The target is a cupin domain-containing protein from Actinomycetes.

Target sequence: MHHPGYDIHHDPLFTTLQTMDLRALADRVDHPWHNQTLTRVGDVLIRLGVMQGEYHWHAHAGQDEFFLVLDGLFRIELDGADTVELRPWQGFTVPARMRHRPVAPVRSTVVMIERADVTPTGD

Starting nanobody sequence, numbered sequentially along the chain: EVQLQASGGGLVQAGGSLRLSCAASGSTFRFISTAWYRQSPGKERELVAKSFNGRTTYADSVKGRFTISNDAAKNTVDLQMNSLKPEDTAVYYCNALLRIFRGRLGWTGDVWGQGTQVTVSS

Folding the sequences together gives this model.
């Protein structure tokens, strides 16, 4: 169908000792599928999603991905399981290597938490 | 605290141009998002132009005529207004979402400037 692509910003917007106003940030978004790294906590990234529409099926080889819905309605289609539906204040973790597909039937604000990638050649 | 000061308004003939500038001063800060709004008599304040993450958005009534830009050297947000029409007459307000720093601490601030009058005569 028509999907204008993804608007993904990988560099952390905030450092330590900074308060964040996620609603103010989300209110500035006018792209249908926006993903912004907010900050890094140790080896973990915290990201803000403002999303409506459908992502592609994918999996993350080396990391779990946590989703927390702040507003809207967010679905996670899973390979080999029923679709999970998340309302505000509900969260869910997709384990590493599980194929999944995020779907936001209405404009939704989501926090995502996952490990920062290290070098793919080894640690 | 960060303050925004808008300038560059004035009286201009239809078809003319003006450049509005919005200067930020006060605490150490960095822009996250910038915007210009306007309010005509008897109307609600409306978005004119917005910049966020390298993406710009314009009201339909000003597309192709107005351009929002940042000047990093001057710490300003500018609005270039070309081909002005009488219906562009309004008070123009700048707005910014900022990262504000105080010593080791910081926060997000949503800050508005005072308005600057733009009047476009026939």

All structures and binding effects described here are computed predictions, not laboratory measurements.

What happens when the starting nanobody, the first parent, takes T34D/T56I/R99P, one swap in each CDR?

Prediction: A loss, with no reliable placement on the target. In CDR3, R99 had packed against target L13 and F14 and hydrogen-bonded to Q18 and the L13 backbone. Proline cannot donate such bonds and may bend the loop. The binder's T34 and T56 had little or no contact, but their swaps could also contribute.

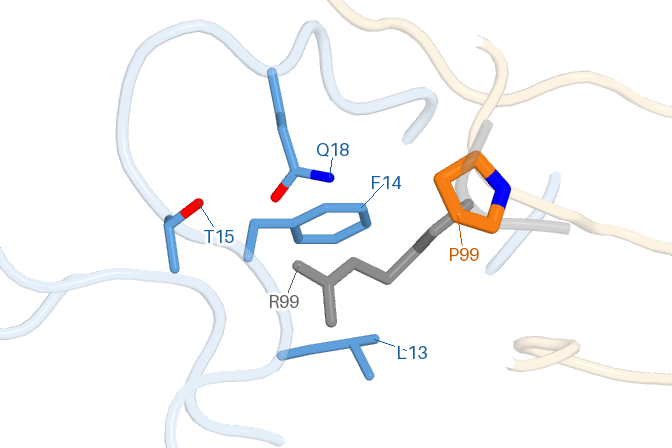
R99P, with the old side chain in gray, the new one in orange, and target L13, F14, T15 and Q18 in blue. Throughout, dashed lines are the polar contacts of just the one model drawn; some don't hold up in repeat predictions, and the text doesn't count them.

How does the CDR3 mutant R104Q/T108V compare?

Prediction: Essentially no change, so the parent stays. Glutamine rests against target L17 as arginine did, and valine keeps threonine's contact with target D21 while also reaching F14. Both positions appear to tolerate a less polar side chain of broadly similar shape.

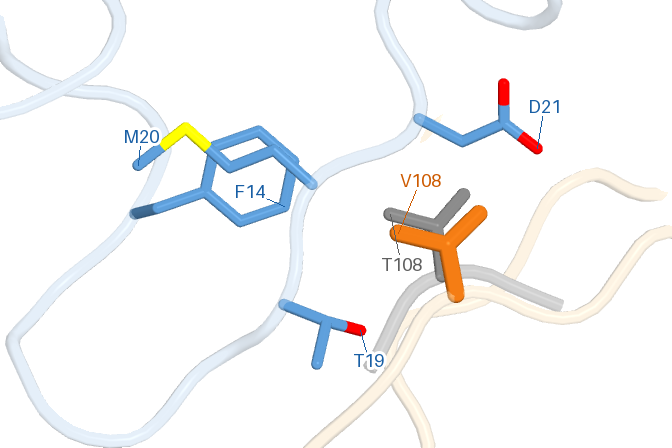
T108V beside target F14, T19, M20 and D21.

What does S33N/F52H, in CDR1 and CDR2, do?

Prediction: The pair brings a loss, and the model cannot settle on a complex. The binder's S33 had hydrogen-bonded to target R28, while F52 lay against target R28, V29 and H34. Asparagine may crowd the arginine, or the more polar histidine may replace the phenyl ring poorly.

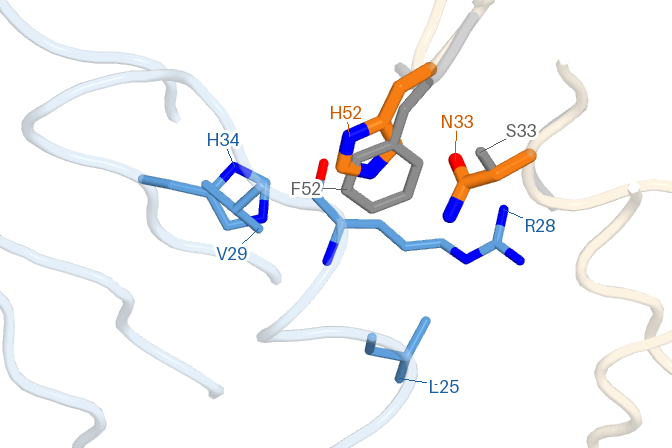
F52H and S33N near target L25, R28, V29 and H34.

What about F52V/F101W, in CDR2 and CDR3?

Prediction: Another loss, again without a dependable structure. Valine is hydrophobic but probably too short to cover target R28, V29 and H34 as the ring did. Tryptophan adds bulk where the binder's F101 met target Q18, so either swap could be responsible.

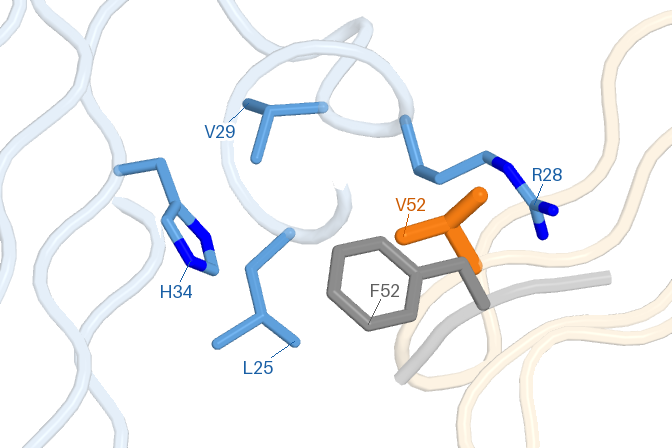
F52V facing target L25, R28, V29 and H34.

What is the effect of G106S alone, in CDR3?

Prediction: This small swap produces a loss and leaves the binding arrangement uncertain. The glycine's backbone had hydrogen-bonded to the backbone of target L17 and T19. Serine could in principle do the same, so the contacts do not explain the result.

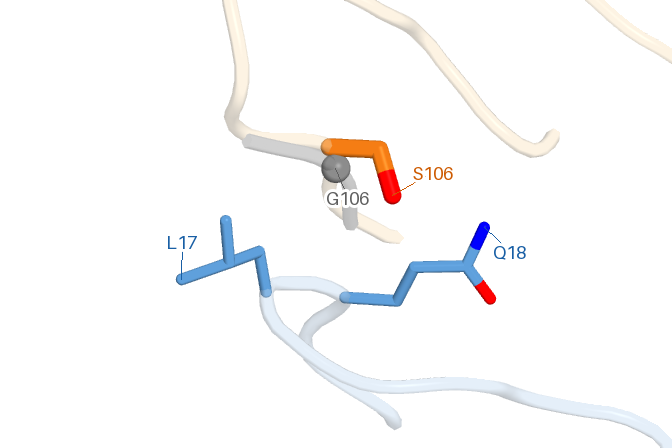
G106S next to target L17 and Q18.

How does F29E/N53T/W107L, spanning all three CDRs, fare?

Prediction: A gain, and this mutant becomes the parent. In CDR2, threonine keeps asparagine's packing against target H9 but gives up its hydrogen bond to Q36. Binder position 29 has no stable contact before or after, and position 107 only grazes target T19. Elsewhere, the binder's I32 shifts from target L25 to F14, and its F52 picks up L25. This repacking may help, but no single swap can be credited.

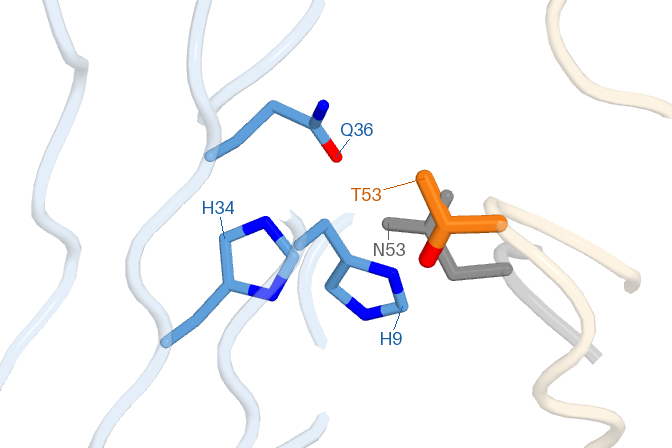
N53T with target H9, H34 and Q36.

What follows from R99L in CDR3 of this parent?

Prediction: Leucine delivers a gain and is carried forward. It preserves the packing against target F14 and Q18, though arginine's hydrogen bonds to Q18 and the L13 backbone disappear. The binder's R30 now bonds to that backbone instead. A compact hydrophobic side chain plausibly suits the F14 ring better than a long charged one.

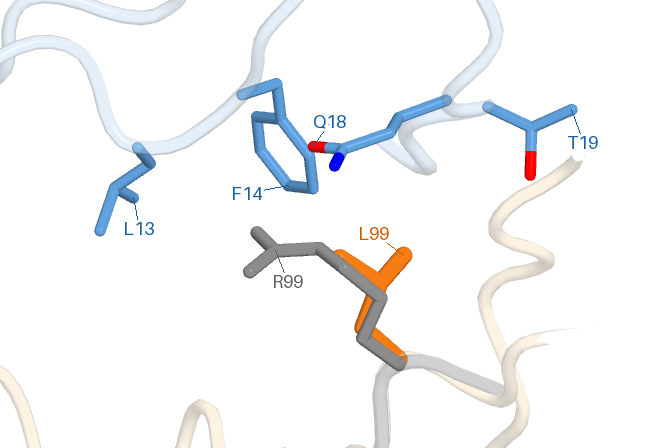
R99L among target L13, F14, Q18 and T19.

What does F52Y/L97H/L99F do across CDR2 and CDR3?

Prediction: The loss is large, and no trustworthy complex emerges. In the parent, F52 covers target L25, R28 and V29, L97 sits on target A24 and L25, and L99 meets target F14 and Q18. Extra polarity beside the helix carrying A24 and L25, or extra bulk at any of these sites, may spoil the fit.

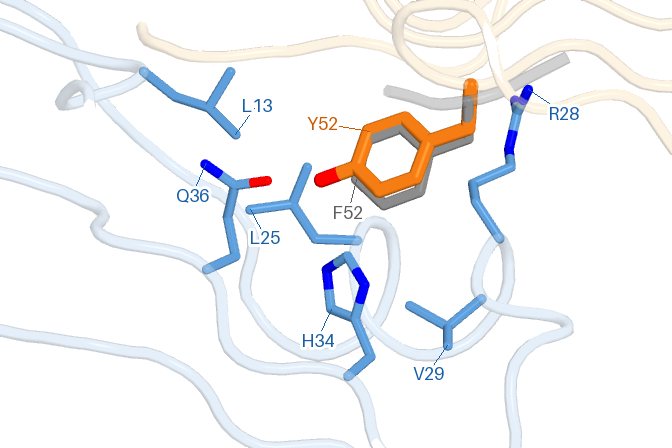
F52Y laid onto the parent's pose, with target residues including L25, R28, V29 and H34.

How does the binder respond to I32Y/S33G/F52A in CDR1 and CDR2?

Prediction: With a large loss and no clear docking position. Alanine removes the ring that covered target L25, R28 and V29, glycine removes the hydroxyl that bonded to R28, and tyrosine enlarges the side chain facing target F14. Lost packing is a likely factor, though the effects cannot be separated.

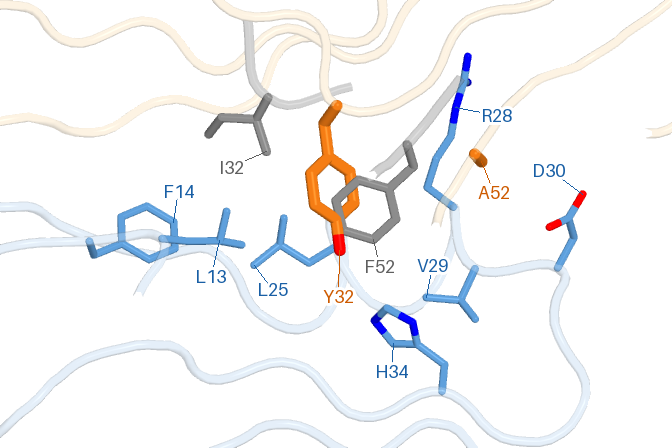
I32Y and F52A with target residues including F14, L25, R28 and V29.

What comes of I32L/L97Y, in CDR1 and CDR3?

Prediction: A large loss, despite added contacts. The binder's L32 reaches target L13 as well as F14. Its Y97 retains target A24 and L25, and also touches D21 and bonds to its backbone. However, the binder's L99 leaves target F14, suggesting that the new side chains fit at the expense of existing packing.

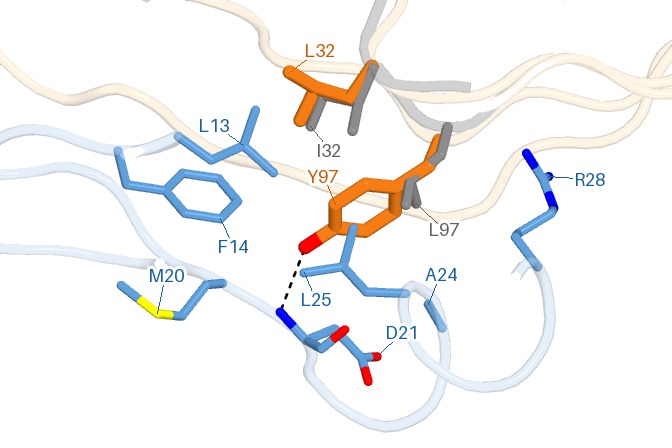
L97Y and I32L with target residues including L13, F14, D21, A24 and L25.

And S33L/L107H, in the same two loops?

Prediction: Here too the loss is large. Leucine still touches target R28 but cannot make serine's side-chain hydrogen bond, and the binder's F52 loses contact with target R28 and V29. Binder position 107 only brushes target T19 either way, so crowding at position 33 is the likelier, though unproven, cause.

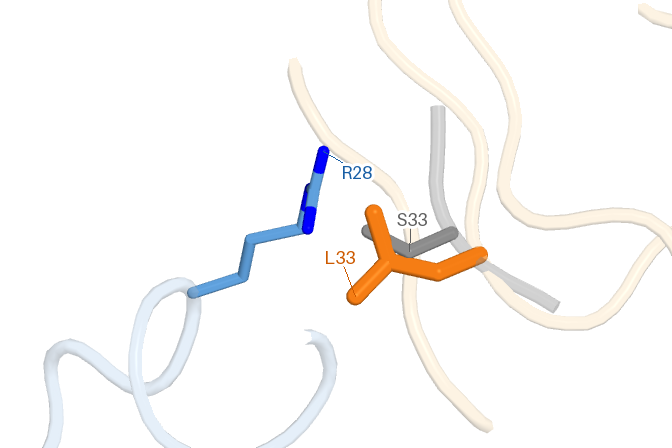
S33L beside target R28.

Where does T57H/A96D, in CDR2 and CDR3, lead?

Prediction: To a large loss, with the complex unresolved. The binder's T57 had packed against target D30 and hydrogen-bonded to it, a geometry histidine may not reproduce. Its A96 had scarcely met target R28, so aspartate there might instead disturb the base of the loop.

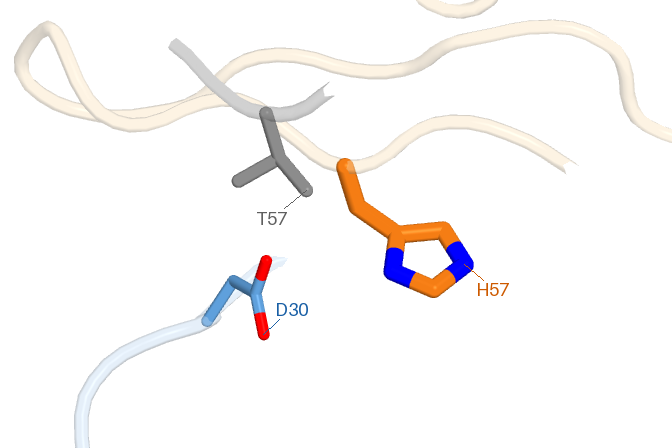
T57H next to target D30.

What does G106S do in the current parent?

Prediction: This time there is no appreciable change, and the parent is kept. Serine maintains the backbone bonds to target L17 and T19 and adds packing against Q18, to which the binder's E29 and R30 now hydrogen-bond. The contrast with its earlier predicted loss suggests that the swap's effect depends on the surrounding sequence.

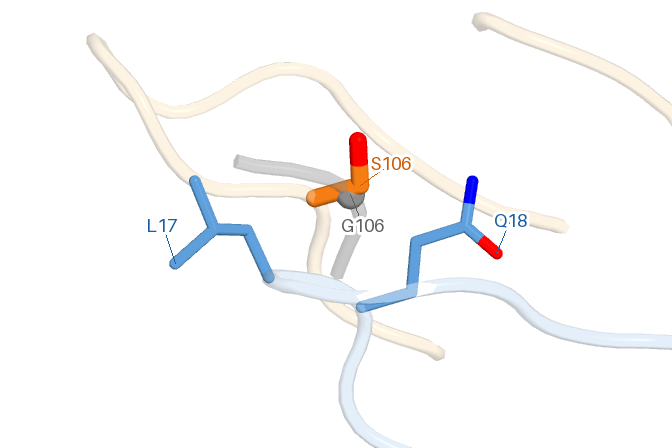
G106S alongside target L17 and Q18.

How does S33T/L97F/R104D, in CDR1 and CDR3, turn out?

Prediction: It suffers a large loss. Threonine keeps a hydrogen bond to target R28, but the one from serine's backbone is gone. Phenylalanine spreads beyond target A24 and L25 to D21 and R28, while aspartate largely lets go of target L17. As in the mutant containing L97Y, the binder's L99 leaves target F14, hinting that a ring at position 97 displaces nearby packing.

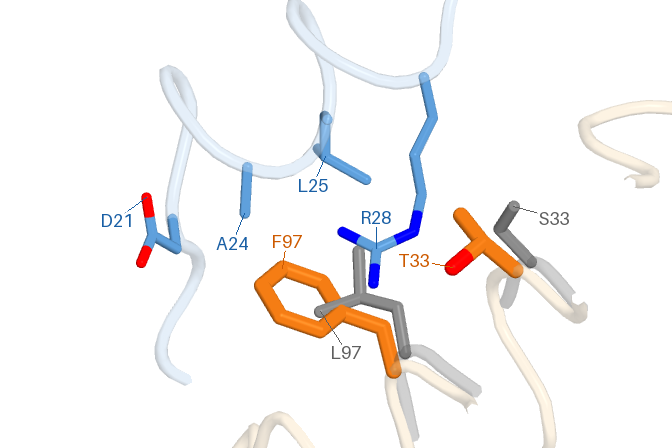
L97F and S33T against target D21, A24, L25 and R28.

What happens with T57D/L97K/L105I, in CDR2 and CDR3?

Prediction: A large loss follows, and the binder cannot be placed with confidence. Aspartate brings a like charge to where threonine bonded to target D30, and lysine brings a charge to the nonpolar target A24 and L25. Either could be costly, as could reshaping the leucine that rested on target L17.

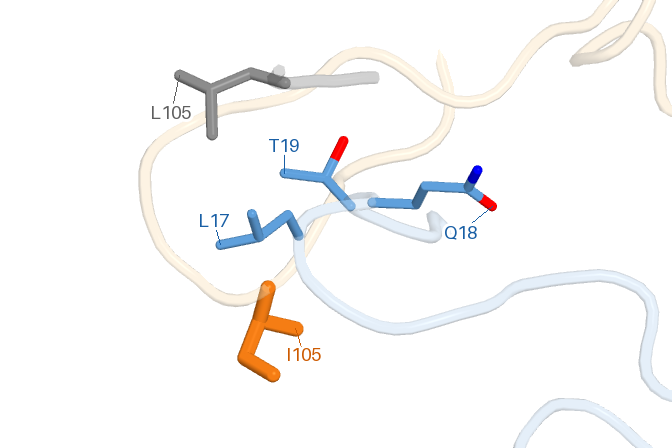
L105I laid onto the parent's pose, near target L17, Q18 and T19.

What is the result of K50R/G106S, in CDR2 and CDR3?

Prediction: A gain, making this the new parent. Arginine keeps lysine's salt bridge to target D30 and packs against target R28 despite their like charges, while the binder's S33 loses its hydrogen bond to R28. Serine again adds contact with target Q18, as do the binder's E29 and R30. Since G106S alone was neutral in the same parent, K50R appears to make the difference, at least alongside serine. Stacking between flat guanidinium groups is one possible reason.

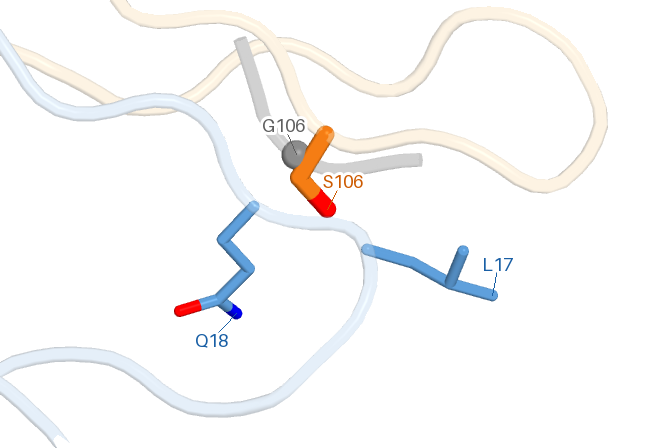
G106S with target L17 and Q18.

What does S33D, in CDR1, do to this parent?

Prediction: The swap causes a large loss and is not kept. Serine now hardly reaches target R28, whereas aspartate packs against it and forms a salt bridge. However, the binder's R50 loses its bridge to target D30, which R55 of the binder takes up, and its T53 parts from target H34. The new charge pair may unsettle a more favorable network.

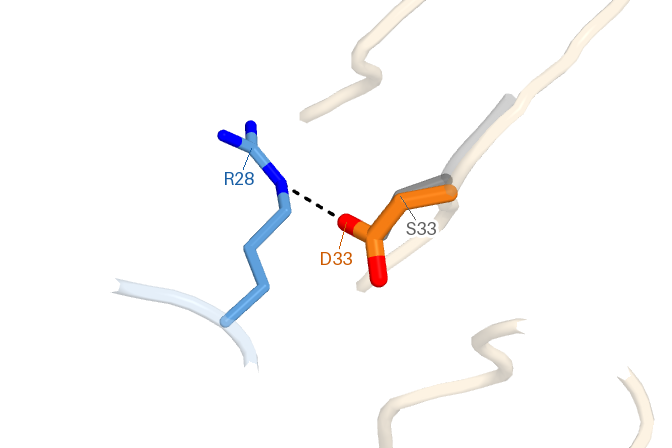
S33D facing target R28.

The best design overall carries F29E/K50R/N53T/R99L/G106S/W107L. It shows a large predicted gain over the start, and its interface is modelled with moderate confidence.

Final sequence: EVQLQASGGGLVQAGGSLRLSCAASGSTERFISTAWYRQSPGKERELVARSFTGRTTYADSVKGRFTISNDAAKNTVDLQMNSLKPEDTAVYYCNALLLIFRGRLSLTGDVWGQGTQVTVSS

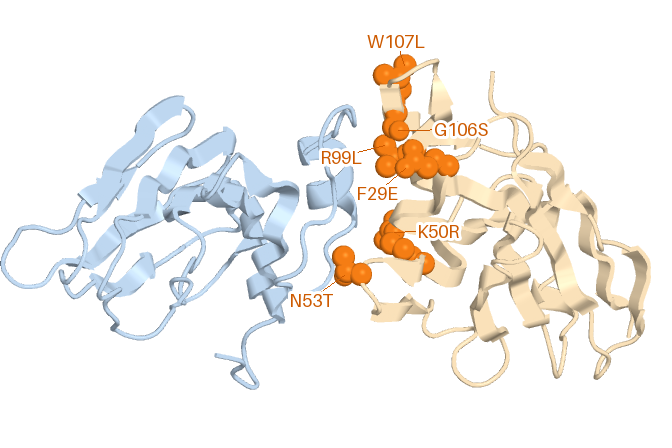
The final complex, with the target in pale blue, the binder in pale orange, and side chains that differ from the start as orange spheres.

For this target, the predictions favor a binder that combines hydrophobic packing with a polar network. Leucine suits binder position 97, against target A24, L25 and R28, and position 99, against target F14 and Q18. The binder's I32 also meets F14, while its F52 covers L25 and R28. Every mutant replacing F52 or L97 shows a predicted loss, although each carries other swaps too.

On the polar side, target R28 is held by the binder's N95 and D110, and target D30 by an arginine at position 50 and a small hydroxyl-bearing threonine at 57. The binder's backbone at 106 pairs with target L17 and T19, with glycine or serine tolerated once the surroundings allow, and its E29 and R30 hydrogen-bond to target Q18.

The predictions argue against rings or a positive charge at binder position 97, smaller or more polar residues at 52, and an acid facing target D30. They favor leaving serine at 33, where even an added salt bridge comes with a large predicted loss.